Side chains at the interface of a profilin minibinder

The surface covered by this binder is a stretch of beta sheet and the loops beside it on profilin, an actin-binding protein, here from Prunus. A methionine lies in the middle of the patch, lysines stand to one side, and small loop residues leave the backbone accessible on the other. The binder is a helical miniprotein of 77 residues.

Target sequence: MSWQQYVDDHLMCDIDGNRLTAAAILGQDGSVWSQSATFPAFKPEEIAAILKDFDQPGTLAPTGLFLGGTKYMVIQGEAGAVIRGKKGSGGITVKKTNQALIIGIYDEPLTPGQCNMIVERLGDYLIEQGL

Starting binder sequence: SLYPDPNMTEDEFLDGFFEIIAEEVKKVETEEDVERGFDNALEQAYRLNRKFAELYLEEAKQNIRFLLEDRLKEVQQ

A model of the two together, with the target as the first chain:
């Protein structure tokens, strides 16, 4: 399965009539392995800040999580493994694997829990495969 | 700090809210300061913009407390 098929078939999939707004799989150097057509253009410093929070949990909370210029309020995640953010009725989930970052962006009607499930289950699967 | 503004954007609210939290964190020296800072941050967020506070505040509570308690641990070391 190609990296694009992971995004297209397993992140941007239909969940009870709803979909993520955007999704991507990035290398931890900020390189794009694959992304949805809707994924925002982002800056390297945004990815570096996310990685810093994975290494040192809590570093994003005082200022927000930025991706594509959108500011998310950090909410409860899983230290070192998952960072979650909220913006309006939508949000973002970032799952760290051994080699990658899996990112899902959602808005209503897709729920935060559905976004977390989609992103984190792919992340857990990739971790199991040594990735 | 931001003053009440009927035209406040969501980003302006978040910036003001983050500033409110940071100012309360700086004041922490004792366990009593953590509880006071938590209550003050919530109150100031509602004064800043009630509509946005209602949208964000419930999910923000754990992070507000985390930051205040983290500061307390730092001061006590």
């Amino acid at each position: 399965m190609s990296w694009q098929q992971y995004v297209d078939d397993h992140l941007m999939c239909d969940i009870d009539g709803n979909r993520l707004t955007a999704a991507a799989i990035l290398g931890q150097d900020g390189s794009v392995w694959s992304q949805s057509a809707t994924f925002p253009a982002f800056k390297p410093e945004e990815i570096a800040a996310i990685l810093k929070d994975f290494d040192q949990p809590g570093t994003l909370a005082p200022t927000g999580l930025f991706l594509g210029g959108t500011k998310y309020m950090v909410i409860q995640g899983e230290a070192g493994a998952v960072i979650r953010g909220k913006k309006g009725s939508g949000g973002i989930t970032v799952k760290k694997t051994n080699q990658a970052l899996i990112i899902g962006i959602y808005d209503e009607p897709l729920t935060p829990g559905q976004c977390n499930m989609i992103v984190e289950r792919l992340g857990d699967y990739l971790i199991e495969q040594g990735l | 700090s931001l003053y009440p503004d009927p035209n406040m954007t969501e980003d302006e609210f978040l910036d003001g809210f983050f500033e409110i939290i940071a100012e309360e964190v700086k004041k922490v020296e004792t366990e009593e300061d953590v509880e006071r800072g938590f209550d003050n941050a919530l109150e100031q967020a509602y004064r800043l913009n009630r509509k946005f506070a209602e949208l964000y505040l419930e999910e923000a509570k754990q992070n507000i407390r985390f930051l205040l308690e983290d500061r307390l641990k730092e001061v006590q070391q």

The binder meets profilin with helices 1 and 3. On helix 1, Asp11 and Asp15 form salt bridges with target Lys87 and Lys71, while Leu14 and Phe18 supply nonpolar contacts. Helix 3 lays Tyr56 and Ala60 against target Met73, then continues to the target loop spanning Gly58 to Pro62. Every structure described here, and every gain, loss or lack of change, is estimated by computation and not measured. Each round makes a mutation in the best design so far and is judged against that design.

Round 1 changes binder Ile21 to Val, at a helix 1 position with no lasting contact with profilin. The variant outperforms the start in silico by a wide margin and is carried forward. Valine, one carbon smaller, makes no steady contact either, but other residues adjust. Binder Leu14 reaches target Met73 as binder Phe18 leaves it, and binder Asn63 gains a hydrogen bond to the backbone of target Ala61. The smaller side chain may let the helices settle differently on the surface.

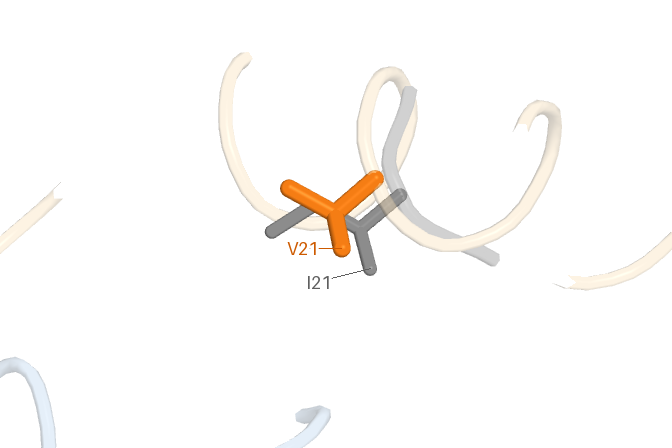
Binder Ile21 to Val, with the old side chain gray and the new one orange; target residues, blue in the close-ups, are too distant to appear here. Throughout, dashed lines are the polar contacts of just the one model drawn; the description keeps to bonds found in a majority of the models.

In round 2, binder Asp11, the salt-bridge partner of target Lys87, becomes Gln. This is predicted to be very harmful. The model no longer places the binder reliably, so no new contacts can be described. Glutamine can form hydrogen bonds but is longer and neutral, which suggests that a compact negative group is important beside this lysine.

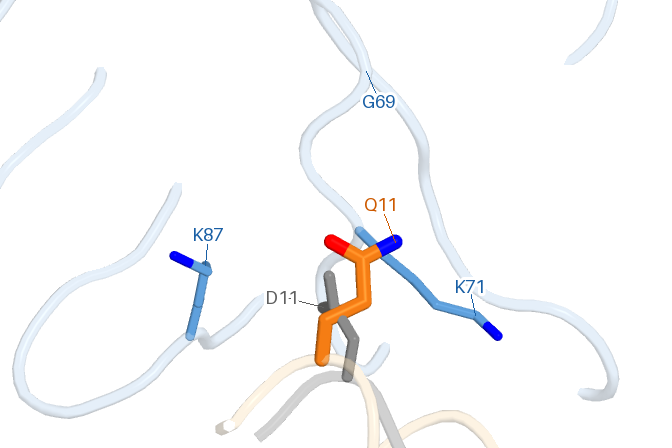
Binder Asp11 to Gln, with target Gly69, Lys71 and Lys87.

Round 3 takes binder Gln62 to Thr. The glutamine, on helix 3, hydrogen bonds to the backbone of target Gln76. The modelled interface deteriorates, and glutamine stays. Threonine only grazes that target residue, and binder Asn63 loses its contact with target Met73. A hydroxyl so close to the helix probably cannot span the gap that the longer amide crosses.

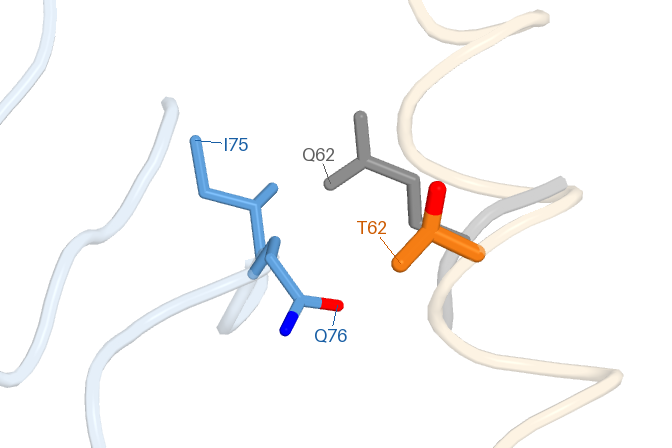
Binder Gln62 to Thr, beside target Ile75 and Gln76.

Round 4 reverses a charge on helix 3, changing binder Asp70 to Lys where there is no steady contact with the target. The mutation is expected to enhance affinity, and it joins Val21 in the best design so far. The lysine does not engage profilin directly. Elsewhere, binder Phe18 regains target Met73 and binder Leu55 regains target Lys86, while some hydrogen bonds to the target backbone disappear. This mixed exchange does not clearly explain the gain.

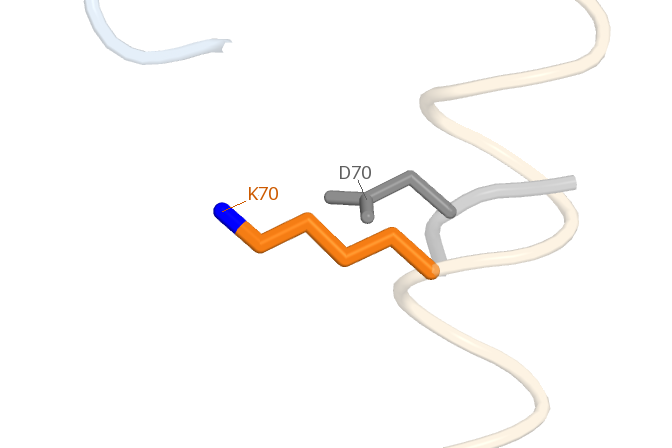
Binder Asp70 to Lys, with no target residue near enough to draw.

In round 5 the mutation is binder Leu14 to Pro, replacing a side chain that rests against target Lys71. The variant underperforms badly in silico, and its position on profilin becomes uncertain. Proline lacks the backbone amide hydrogen that a helix uses for bonding, so it may distort helix 1 between the two salt-bridging aspartates as well as removing the leucine's contact.

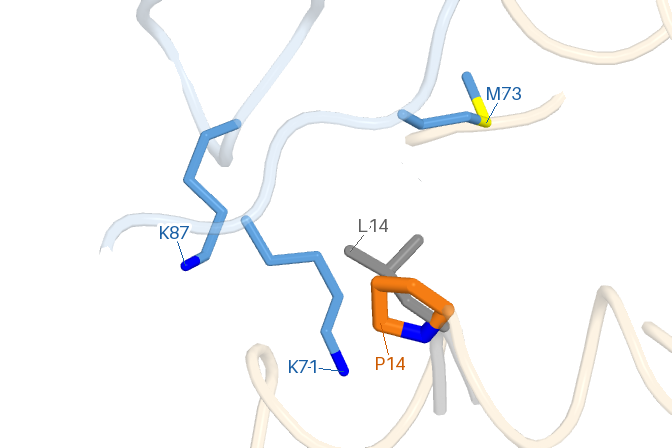
Binder Leu14 to Pro, laid onto the earlier design's pose, with target Lys71, Met73 and Lys87.

Round 6 changes binder Ala60 to Leu. The alanine's methyl group sits against target Met73. A large reduction in affinity is expected. Leucine still touches the methionine, but binder Phe18 loses it, and binder Glu10 gives up a hydrogen bond to the backbone of target Gly88. Although a nonpolar residue suits methionine chemically, the extra bulk in the middle of the interface probably displaces its neighbours.

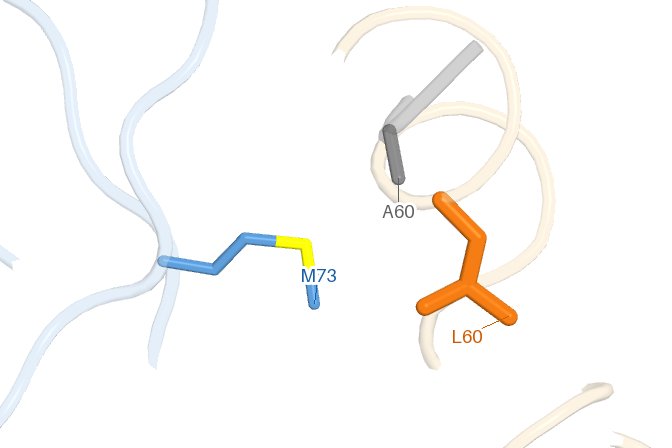
Binder Ala60 to Leu, next to target Met73.

Round 7 returns to the leucine that lies on target Lys71, changing binder Leu14 to Tyr. The modelled interface deteriorates sharply. Tyrosine itself is well connected, touching target Gly64, Lys71 and Met73 and hydrogen bonding to the backbone of target Ala61 and Val74. However, binder Phe18 loses target Thr63, Gly64 and Met73. The new ring seems to take the phenylalanine's space, showing how one residue can gain contacts at the expense of the whole design.

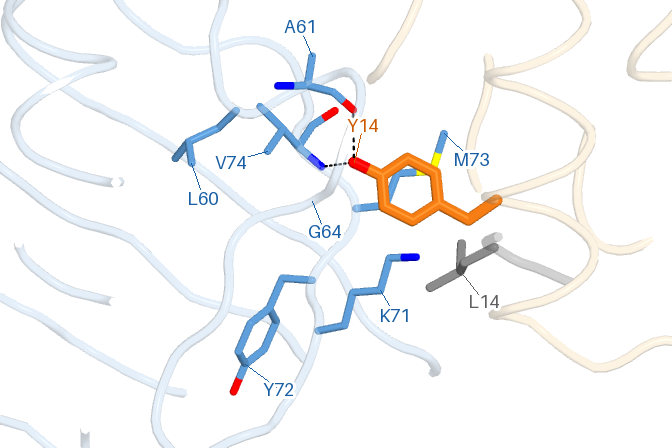
Binder Leu14 to Tyr, among target residues including Ala61, Gly64, Lys71, Met73 and Val74.

In round 8, binder Asp15, which pairs with target Lys71, becomes Glu. The change is predicted to be severely harmful, and no dependable arrangement of the complex emerges. Because the charge is the same, geometry is the likely cause: an extra methylene may put the carboxylate in a poor position for the salt bridge.

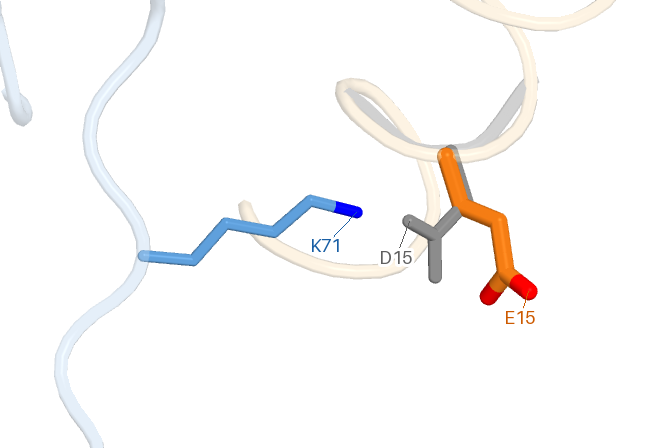
Binder Asp15 to Glu, with target Lys71.

Round 9 changes binder Leu67 to Phe on helix 3, where the leucine covers target Ala61 and Pro62. In silico, this variant greatly underperforms the best design so far. The ring touches target Gly58 and Ala61 but misses the proline, and neighbouring binder Phe66 loses target Gly58. A broad, flat side chain apparently fits this loop less well than leucine does.

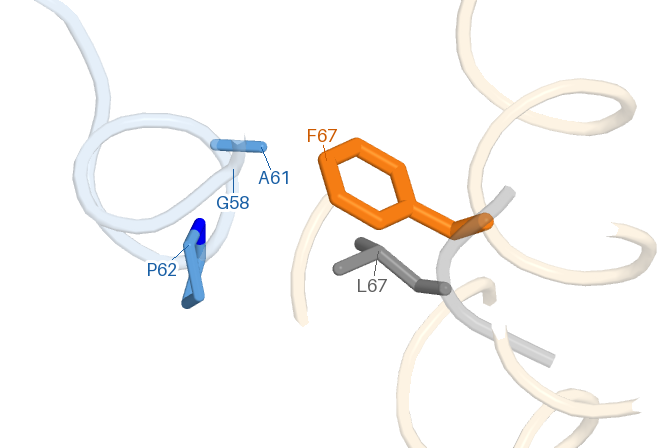
Binder Leu67 to Phe, beside target Gly58, Ala61 and Pro62.

Round 10 takes binder Tyr56 to Thr. The tyrosine lies against target Met73, Lys86 and Lys87 and hydrogen bonds to the backbone of target Gly88. The mutation is expected to reduce affinity steeply. Threonine only brushes target Met73 and Gly88, and binder Leu55 comes away from target Lys86 and Gly88. The short side chain presumably cannot replace a ring that covers the methionine and the lysines' hydrocarbon stems while carrying a hydroxyl out to the loop.

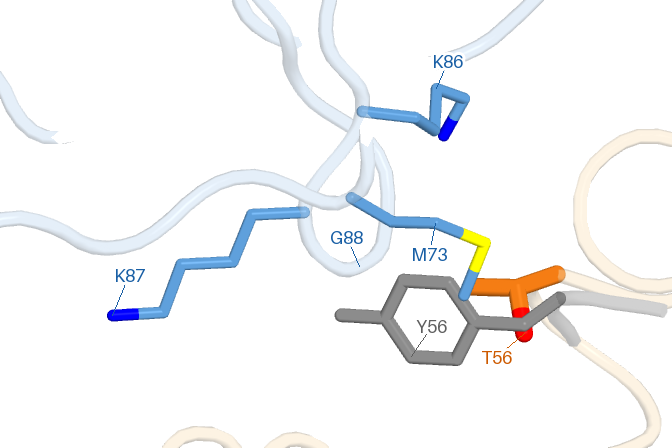
Binder Tyr56 to Thr, with target Met73, Lys86, Lys87 and Gly88.

Round 11 changes binder Leu67 to Lys, again replacing the contact with target Ala61 and Pro62. Here the modelled interface deteriorates greatly. Lysine touches the alanine and forms a hydrogen bond to its backbone, but leaves the proline uncovered. Both replacements for this leucine lose target Pro62, which suggests that a snug nonpolar fit there is worth more than an added hydrogen bond.

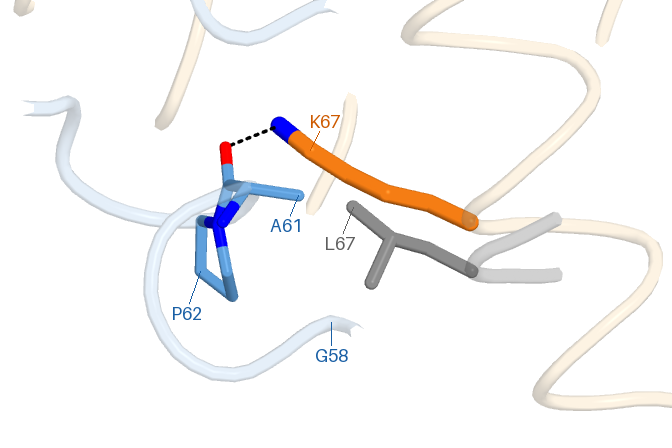
Binder Leu67 to Lys, beside target Gly58, Ala61 and Pro62.

In round 12, binder Phe18 becomes Val. In the best design so far, its ring spreads over target Pro62, Thr63, Gly64 and Met73. The variant underperforms heavily in silico, with no trustworthy placement of the binder. Valine is probably too short to reach across this loop, where glycine's lack of a side chain lets a ring lie close to the backbone.

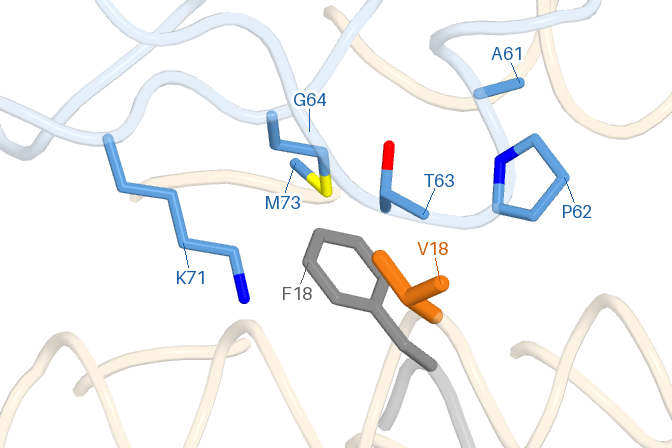
Binder Phe18 to Val, with target Ala61 through Gly64, Lys71 and Met73.

Round 13 makes the same substitution next door, binder Phe17 to Val. This ring has only a glancing contact with target Met73. The mutation is predicted to be harmful, though less so than the previous one. Valine has no steady contact with profilin, and binder Phe18 slips off the methionine. The ring at position 17 may serve partly to support the residues around it.

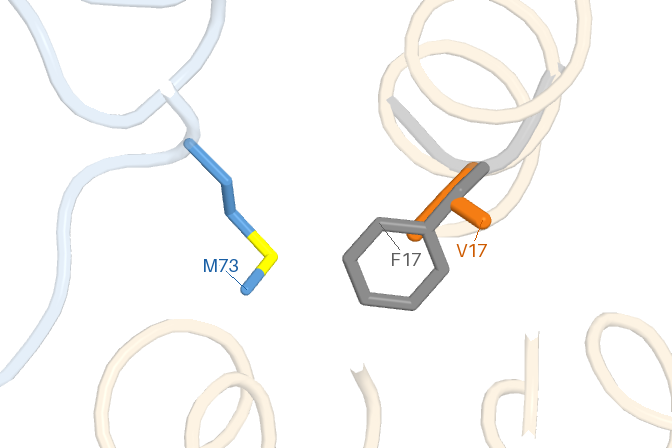
Binder Phe17 to Val, near target Met73.

Round 14 changes binder Tyr56 to Asn, replacing the residue that spans target Met73, Lys86 and Lys87 and bonds to target Gly88. Affinity is expected to fall, and tyrosine is retained. Asparagine makes only faint contact with target Met73, Lys86 and Gly88, so insufficient reach is again the likely problem. The penalty is milder than with threonine, perhaps because binder Leu55 keeps target Gly88 and binder Asn63 gains a hydrogen bond to the backbone of target Ala61.

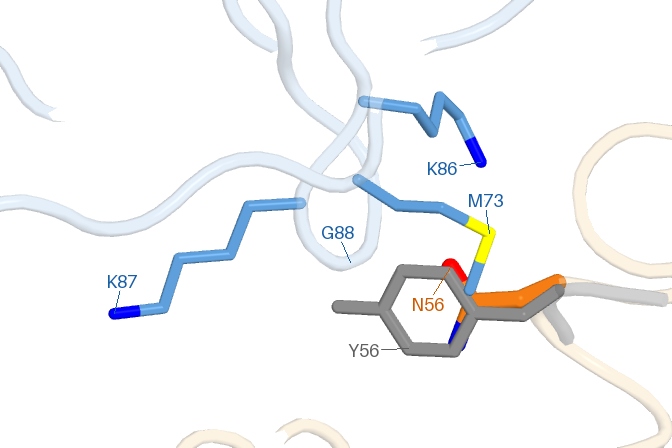
Binder Tyr56 to Asn, with target Met73, Lys86, Lys87 and Gly88.

Round 15 takes binder Phe18 to Ile, exchanging the ring on target Pro62, Thr63, Gly64 and Met73 for a branched chain. The result is a marked deterioration of the modelled interface. Isoleucine touches target Thr63 and Lys71 but none of the ring's other partners, and binder Ala60 loses target Met73. Together with the valine result, this implies that the position needs the size and flatness of a ring as well as nonpolar character.

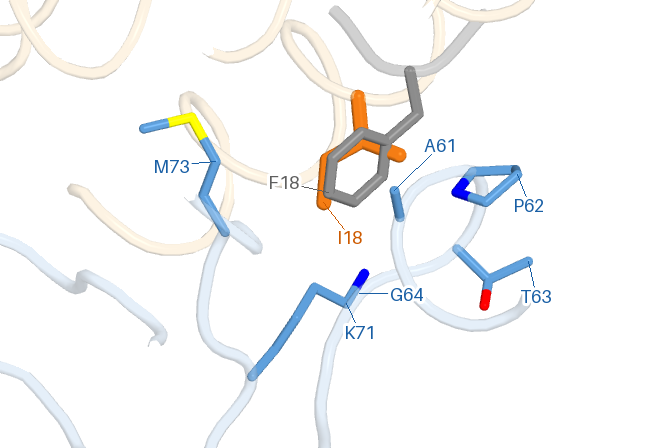
Binder Phe18 to Ile, with target Ala61 through Gly64, Lys71 and Met73.

In round 16 the mutation is binder Arg50 to Pro, early in helix 3 and without any persistent target contact. It is predicted to be helpful and is carried forward with Val21 and Lys70. Proline also stays clear of profilin. Binder Phe17 takes over from Phe18 on target Met73, binder Gln62 meets target Ile75, and binder Asn63 bonds to the backbone of target Ala61, while binder Glu10 and Leu55 lose some contact. Proline is generally better tolerated near the start of a helix than within it and may steady this one, although the contacts do not establish a cause.

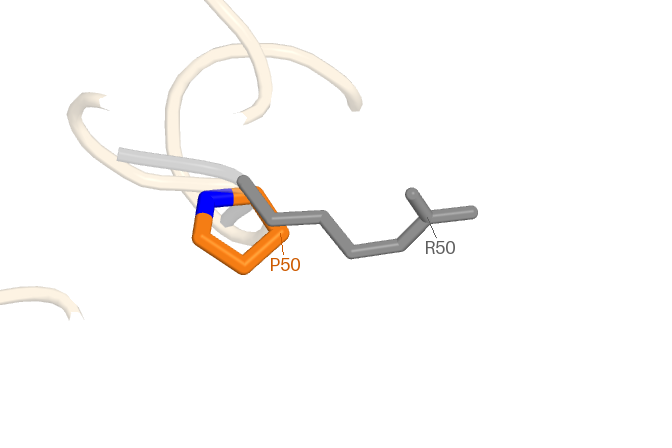
Binder Arg50 to Pro, with no target residue near enough to draw.

Round 17 changes binder Phe66 to His. The phenylalanine now rests on target Gly58, Ala61 and Gln76. This mutation is expected to reduce affinity substantially. Histidine merely skims the glycine and alanine, and binder Gln62 loses target Ile75. Its smaller, more polar ring probably covers this edge of the site too poorly for hydrogen bonds gained elsewhere to compensate.

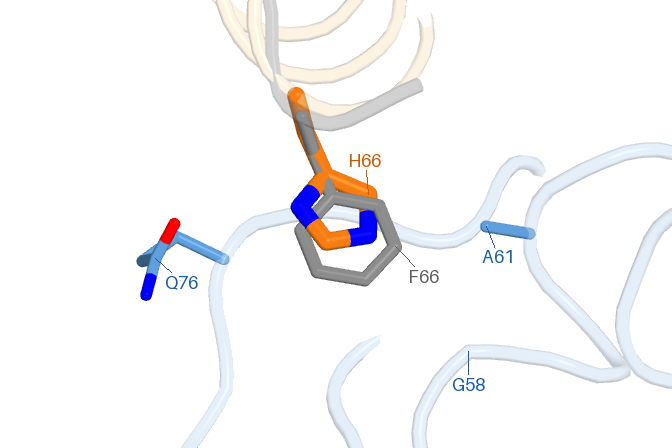
Binder Phe66 to His, beside target Gly58, Ala61 and Gln76.

Round 18 repeats binder Tyr56 to Thr, now in the design carrying Pro50. The tyrosine still contacts target Met73, Lys86 and Lys87 and bonds to target Gly88. Once more the variant underperforms by a wide margin in silico. Threonine does reach the methionine and target Lys86 this time, but the hydrogen bond is gone, and binder Glu59 loses its salt bridge to that lysine. The preference for tyrosine appears to hold in both backgrounds.

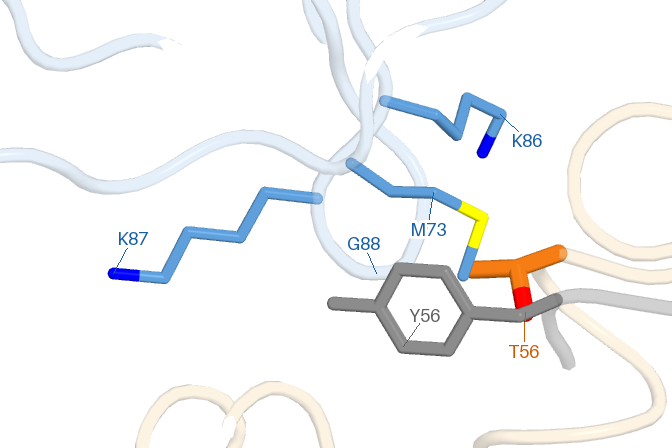
Binder Tyr56 to Thr, with target Met73 and Lys86 through Gly88.

Round 19 changes binder Asn63 to Val. The asparagine touches target Met73 and hydrogen bonds to the backbone of target Ala61 and Val74. The substitution is predicted to be highly harmful. Valine keeps the methionine contact but has no polar group for the hydrogen bonds, and binder Ala60, Gln62 and Phe66 each lose some contact. Covering target backbone without offering it a bonding partner is the likely cost.

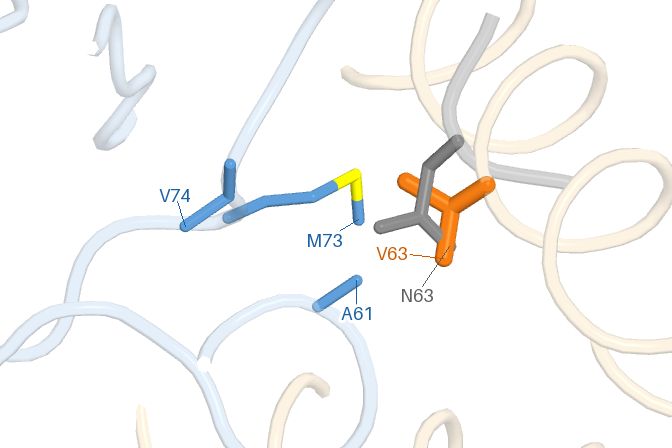
Binder Asn63 to Val, with target Ala61, Met73 and Val74.

The best design overall comes from round 16 and combines Ile21 to Val, Arg50 to Pro and Asp70 to Lys. It far outperforms the start in silico, and its interface is predicted with confidence.

Final binder sequence: SLYPDPNMTEDEFLDGFFEIVAEEVKKVETEEDVERGFDNALEQAYRLNPKFAELYLEEAKQNIRFLLEKRLKEVQQ

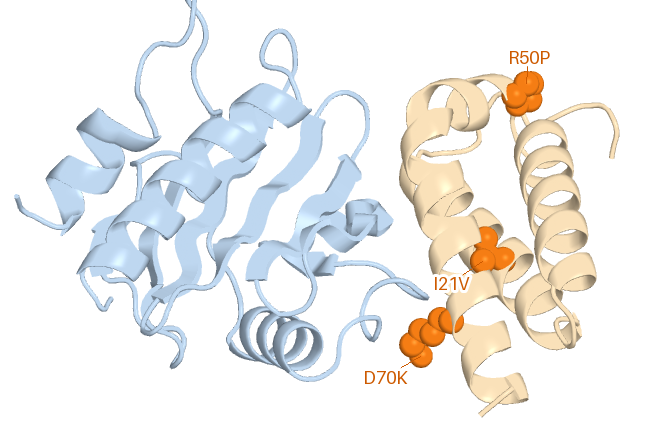
The whole final complex, with profilin pale blue, the binder pale orange and the side chains that differ from the start as orange spheres.

On this face of profilin, the predictions favor a closely fitted nonpolar centre flanked by acidic residues. Around target Met73 they favor tyrosine at binder position 56, a small alanine at 60, leucine at 14 and a supporting phenylalanine at 17. The target loop from Gly58 to Gly64 is best covered by binder Phe18, Phe66 and Leu67. Exposed target backbone suits the amide of binder Asn63, with the long glutamine at 62 beside it. Target Lys87 and Lys71 suit short aspartates at binder positions 11 and 15, and binder Glu59 pairs with target Lys86, although no round varies it.

The predictions disfavor shrinking the aromatic residues, crowding binder positions 14 and 60, giving up the contact with target Pro62, altering the charge or length of the bridging aspartates, removing the amide at 63, and putting proline within helix 1. Every mutation tried at a residue touching profilin is predicted to do harm. The predicted gains all come from binder positions 21, 50 and 70, away from direct contact, where a change may adjust how the existing interface is presented to the target.